Shaping a minibinder for a DUF222 protein

How does a small protein grip a surface where greasy and charged groups sit side by side? This mostly helical site, on a DUF222 domain-containing protein from an unclassified Pseudoclavibacter, mixes leucine, valine and alanine with arginine and other polar residues. Covering hydrocarbon is generally favorable, but polar groups stripped of water need new partners.

The target sequence, possibly one domain of the protein: MDALLLNERKDEIRQLRAAELTRLADRTSTLDDLLERASTPEGEPLRRLRILQVLVTAGVANAVAVRAIRLAVDEVEESVDRPTTLTLAWLMDARSGARRLDALGDALTDREVAPGRGYPFAAPSRVRR

The 63-residue starting binder: MEELRKLWEEFFYGSPLSIREQYQKIKKELEKEGLNITFEEYLEIIGMVLSFEEFIKKVKEVN

Predicted complex (target, then binder):
């Protein structure tokens, strides 16, 4: 294997992920925007992003994100050795019929995620009434 | 190092600061220890680690 070609591909993937995470961190995109991008063929490298990284980048405290991921795994009754290594590919897997995404959303909502109440999921306005 | 640990643990459990503001404070404490990481590296590391010891290990591997 030509090491230079492999390194160039790794750099491209790293830059794609970094750009999307930066937009999420700066709130110029939402978690829904990221998931939509990840669902495209061009977004395959984004599907390898860890759920934990995505949540903490969006402003969810690490401890809250870890707990939410573990609760989501328990809710869908799956046996996962290291839930904090799960990626967007697991979360978005169409074979789950959105069960995994719903479970994570429920876990995050029940824990009063701050800041950006519902922000990661493009939730309703933070100031309404 | 103990101030860095306390700051990291504070952010791990929750903070009203944005992730960029958290990074800036962590960056300043890391510089006191002779360490430096970019924001992008910070985001990669915090998505992998569950303890301060793991965080510091990853930071040193980048430096």
């Amino acid at each position: 294997m030509d090491a230079l070609l492999l390194n160039e591909r790794k750099d491209e993937i790293r830059q794609l992920r970094a750009a999307e995470l930066t937009r999420l961190a700066d709130r110029t995109s939402t978690l829904d925007d990221l998931l939509e991008r990840a669902s495209t063929p061009e977004g395959e490298p984004l599907r390898r992003l860890r759920i934990l990284q995505v949540l903490v980048t969006a402003g969810v405290a690490n401890a809250v994100a870890v707990r939410a991921i573990r609760l989501a795994v328990d809710e869908v009754e799956e046996s996962v050795d290291r839930p904090t290594t799960l990626t967007l590919a697991w979360l978005m897997d169409a074979r789950s019929g959105a069960r995994r995404l719903d479970a994570l959303g429920d876990a995050l909502t029940d824990r009063e995620v701050a800041p950006g109440r519902g922000y990661p999921f493009a939730a309703p306005s933070r100031v309404r009434r | 190092m103990e101030e860095l640990r306390k700051l990291w643990e504070e952010f791990f459990y929750g903070s009203p600061l944005s992730i960029r503001e958290q990074y800036q404070k962590i960056k300043k404490e890391l510089e006191k220890e002779g360490l430096n990481i970019t924001f992008e590296e910070y985001l990669e590391i915090i998505g992998m680690v569950l303890s301060f010891e793991e965080f510091i290990k990853k930071v040193k591997e980048v430096n």

All structures and binding outcomes here come from computed models of the complex, not from measurements.

At the start, binder F12 and Y13 in helix 1 lie against target A63. Binder I19 and F39 meet target A25, and binder R20 pairs with target D26. From helix 3, L43 touches target L21 and T57, while I46 touches target V56. Each trial makes a substitution in the incumbent, the best design so far.

Q: What does G47N do in the loop after binder helix 3?

A: It ranks far worse. The glycine only grazes target R50, L52 and Q53, and with asparagine the complex cannot be modelled reliably. The loop may need glycine's small size or unusual backbone freedom.

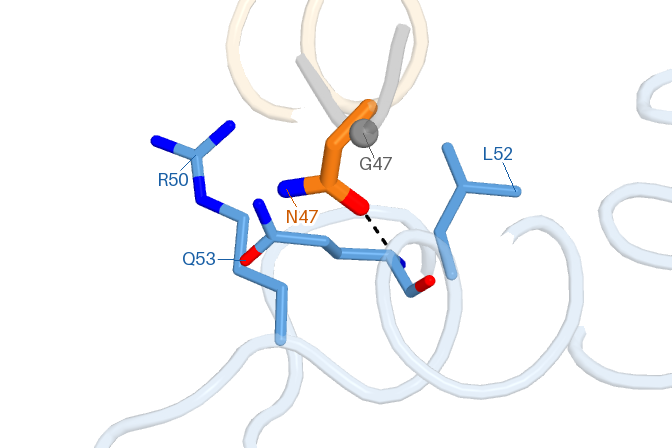
G47N, with the old residue in gray, the new in orange, and target R50, L52 and Q53 in blue. Dashes in these pictures mark polar contacts in a single prediction; the text follows the consensus of the predictions, so the two can differ.

Q: How does E41D fare in helix 3?

A: It ranks about level, so E41 stays. Neither acid holds a consistent contact with the target here, which may be why a shorter side chain with the same charge makes little difference.

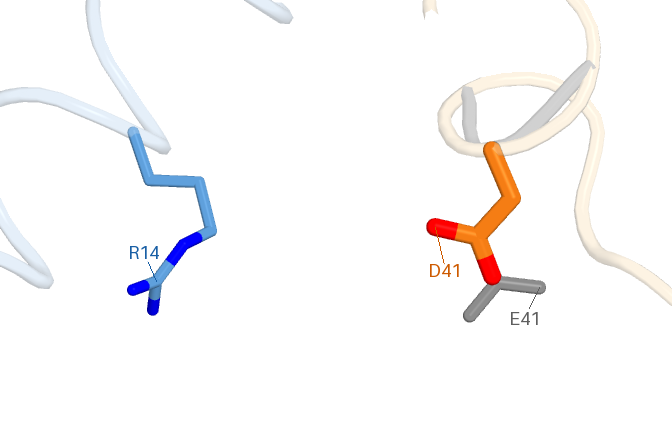
E41D, shown with target R14.

Q: What about F11H in helix 1?

A: The variant is predicted to bind worse. Phenylalanine skims target A61, and the more polar histidine skims A61 and N62. These faint contacts do not explain the loss.

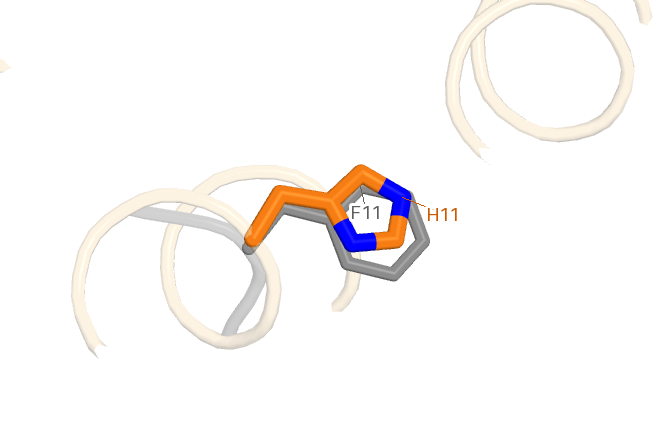
F11H, with no target residue near enough to draw.

Q: What follows from V49T in the loop after helix 3?

A: The ranking is essentially unchanged, and valine is retained. Both residues just brush target N62. Threonine has nearly valine's shape, and its hydroxyl appears to be tolerated.

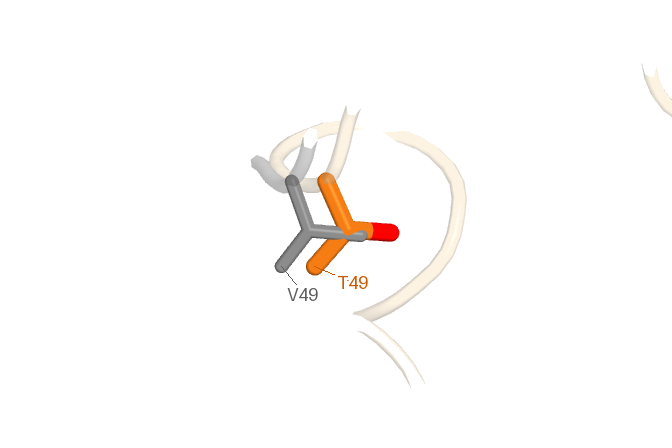
V49T, with no target residue in drawing range.

Q: How does F12N affect helix 1?

A: It underperforms badly in silico. Backbone hydrogen bonds to the main chain of target N62 and A63 survive, but asparagine rests against N62 alone, where phenylalanine also covers A63. The ring's broad nonpolar surface probably matters.

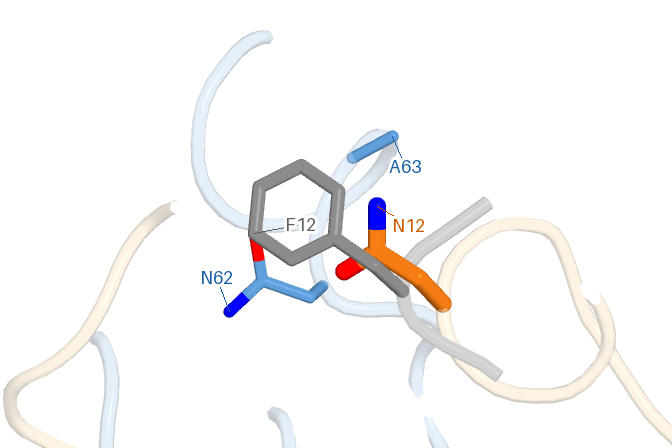
F12N beside target N62 and A63.

Q: What happens with I56L in helix 4?

A: Predicted binding is about the same, and the incumbent stands. Neither isomer engages the target consistently, so this swap seems to leave the interface alone.

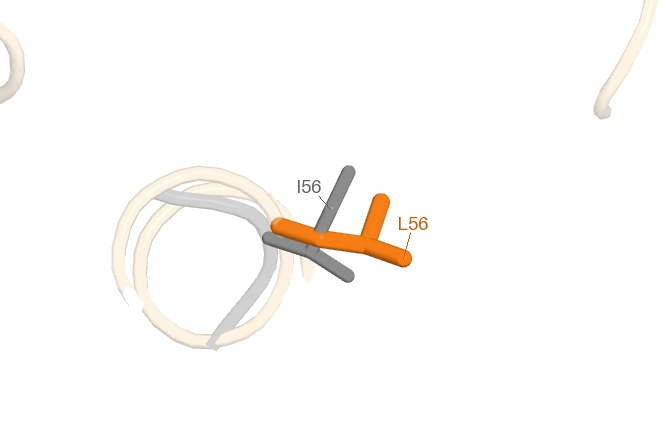
I56L, with no target residue close enough to show.

Q: What does E44L do in helix 3?

A: It outperforms the incumbent in silico and is carried forward. Glutamate hardly reaches target R14 and Q53, whereas leucine settles against R14 and A18. Its backbone takes over the hydrogen bond to target Q53 from binder L43, and binder M48 gains contact with target R50 and Q53. Leucine plausibly suits this patch because arginine's long stem, like alanine's methyl, offers a nonpolar surface.

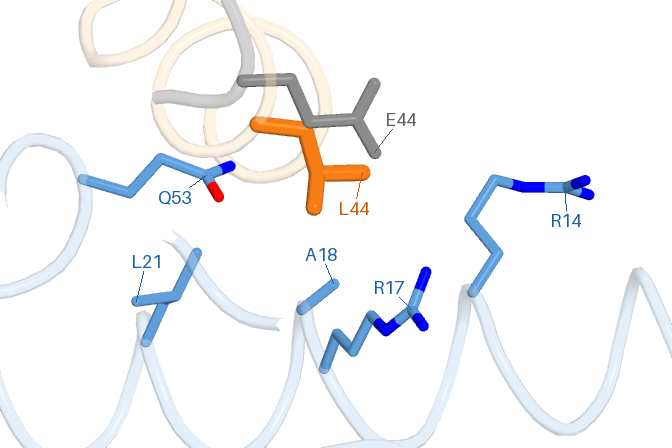
E44L among target R14, R17, A18, L21 and Q53.

Q: How does F12A fare in helix 1?

A: It is predicted to bind far worse. Alanine keeps the backbone hydrogen bonds to target N62 and A63 but loses the ring's packing against both. Although binder I19 picks up target G59, contacts fall away at binder L43, I46 and M48. As with asparagine, backbone bonding alone seems insufficient.

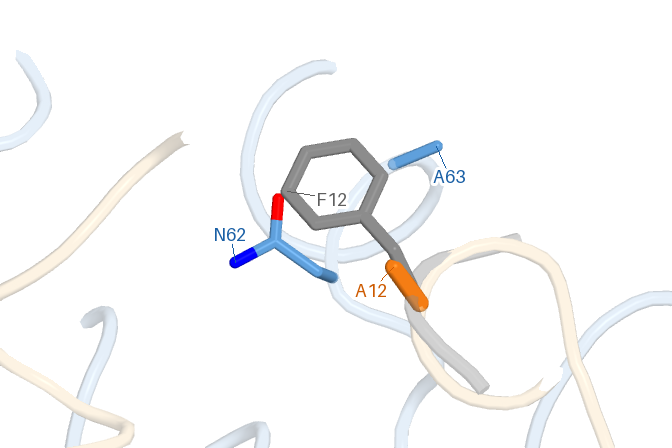
F12A beside target N62 and A63.

Q: What about L50E in the loop after helix 3?

A: This substitution ranks far worse. Leucine leans on target T84. Glutamate keeps that contact, hydrogen bonds to T84 and forms a salt bridge with target R82, while binder R20 adds packing against target D26. The new polar bonds may fail to repay the cost of drawing a carboxylate out of water.

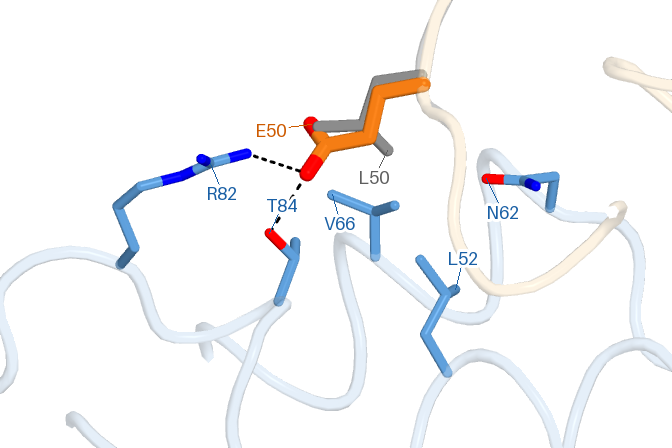
L50E with target L52, N62, V66, R82 and T84.

Q: What comes of I46V in helix 3?

A: It is predicted to bind better and becomes the incumbent, alongside E44L. Both residues sit against target V56 and make a backbone hydrogen bond to target N62. The unchanged contacts leave the gain unexplained, though valine, one carbon smaller, may fit more easily.

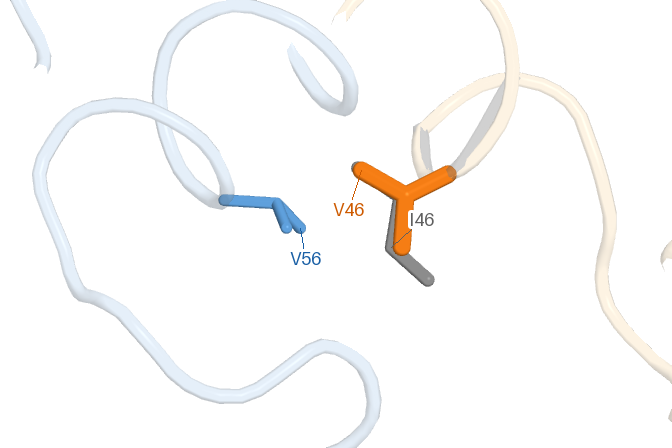
I46V next to target V56.

Q: How does the loop substitution L50F compare?

A: It underperforms in silico. Phenylalanine preserves leucine's contact with target T84 and also reaches target L52. The extra contact does not account for a loss, but a rigid ring may fit less comfortably than leucine.

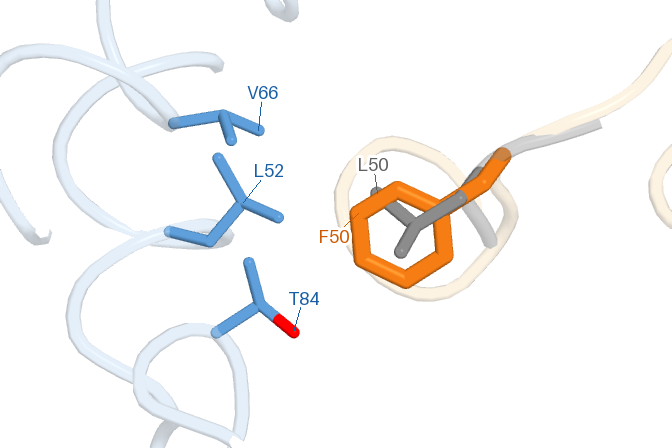
L50F with target L52, V66 and T84.

Q: What does F12Y do in helix 1?

A: It roughly ties in the ranking, so F12 stays. Tyrosine reproduces both the packing and the backbone hydrogen bonds with target N62 and A63. Set beside asparagine and alanine, this suggests that a large ring is the useful feature.

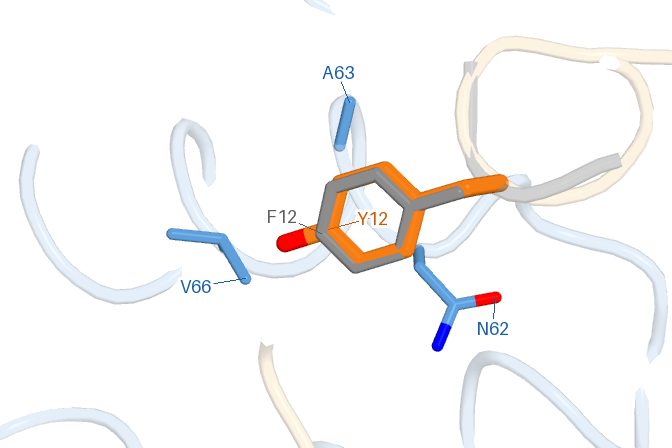
F12Y beside target N62, A63 and V66.

Q: What happens with L43R in helix 3?

A: The design ranks far worse. Leucine nestles among target L21, T22, A25 and T57, while the arginine variant yields no trustworthy bound arrangement. A long, charged side chain is probably hard to bury among so many methyl groups.

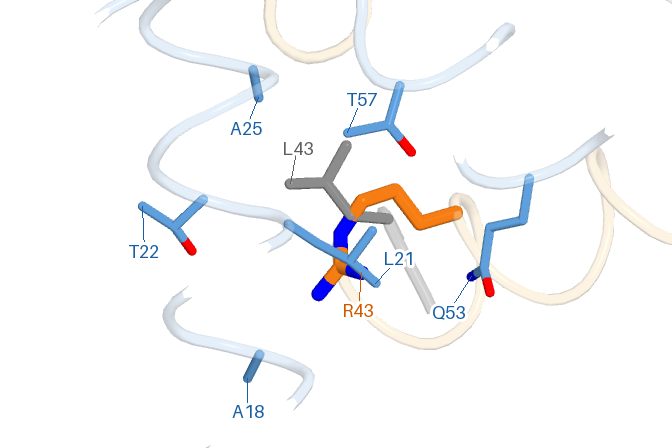
L43R among target A18, L21, T22, A25, Q53 and T57.

Q: How does M48W fare in the loop after helix 3?

A: Predicted binding is worse. Methionine lies against target R50 and Q53, but tryptophan retains only R50. Backbone hydrogen bonds shift too: binder L43 and G47 gain them to target Q53 and R50, respectively, while binder V46 loses its bond to target N62. The bulky indole may displace a loop that flexible methionine lets settle.

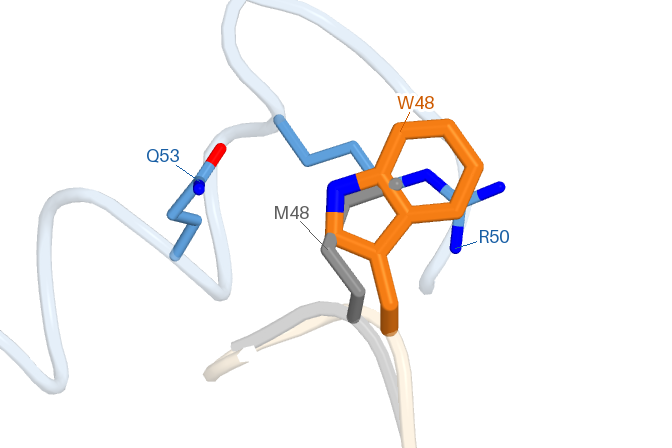
M48W with target R50 and Q53.

Q: What about V49L, next along that loop?

A: It underperforms by a wide margin in silico. Where valine only brushes target N62, leucine presses against target L52, V66 and T84. Binder L43 regains its backbone bond to target Q53, but binder V46 loses its bond to N62, and binder M48 lets go of target R50 and Q53. The new packing apparently comes at the neighbors' expense.

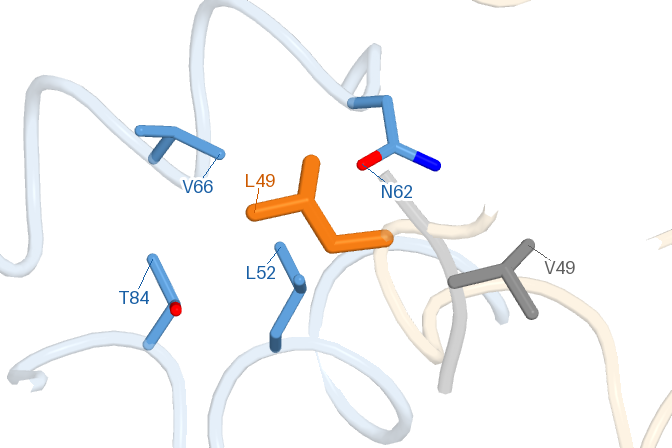
V49L with target L52, N62, V66 and T84.

Q: What does G14V do in the loop after helix 1?

A: It ranks worse. Glycine and valine both make only glancing contact with target A61, so the interface offers no clear explanation. A branched side chain might strain the binder's turn.

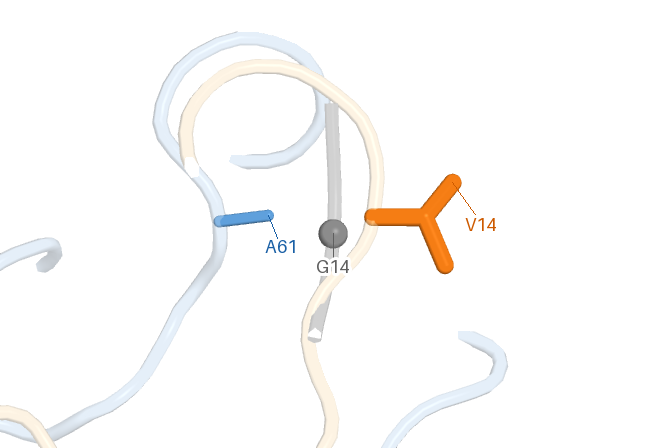
G14V near target A61.

Q: How does the loop substitution V49I compare?

A: It is predicted to bind worse. Isoleucine, like valine, merely brushes target N62, so the contacts reveal no cause. With threonine tolerated and both larger residues disfavored, size seems to matter more than polarity here.

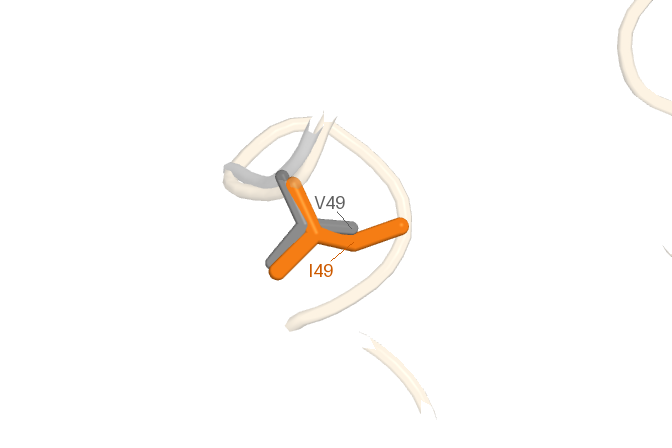
V49I, with no target residue near enough to appear.

Q: What comes of V46T in helix 3?

A: It underperforms in silico. Threonine keeps the backbone bond to target N62 but gives up valine's packing against target V56. Also lost are the incumbent's salt bridge from E41 to target R14, and its packing of L43 against target T22 and L44 against target R14. A hydroxyl likely makes a poor substitute for a methyl facing a nonpolar partner.

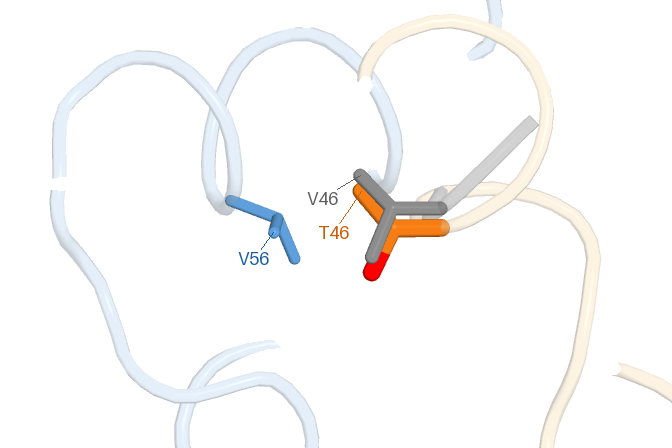
V46T next to target V56.

The best design overall carries E44L and I46V. It ranks far better than the start, and its interface is predicted with confidence.

Its sequence: MEELRKLWEEFFYGSPLSIREQYQKIKKELEKEGLNITFEEYLLIVGMVLSFEEFIKKVKEVN

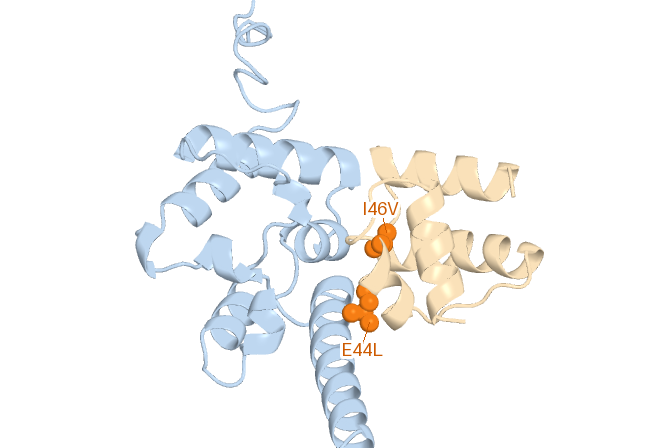
The final complex, with the target in pale blue, the binder in pale orange, and the E44L and I46V side chains as orange spheres.

For this target, the predictions favor a nonpolar face on binder helix 3: leucine at 43 among target L21, T22, A25 and T57, leucine at 44 against target R14, R17 and A18, and compact valine at 46 against target V56. They also favor phenylalanine or tyrosine at binder position 12, covering target N62 and A63 while the backbones hydrogen bond. Binder Y13, I19, F39 and E40 add modelled packing, and binder R20 and E41 form salt bridges to target D26 and R14, though the value of these contacts is not isolated.

In the binder's loops, the predictions prefer glycine at 14 and 47, flexible methionine at 48, a valine-sized residue at 49 and leucine at 50. They argue against charge at 43 or 50, a hydroxyl at 46, histidine in place of F11, losing the ring at 12, and extra bulk in the loops, even when that bulk reaches more of the target.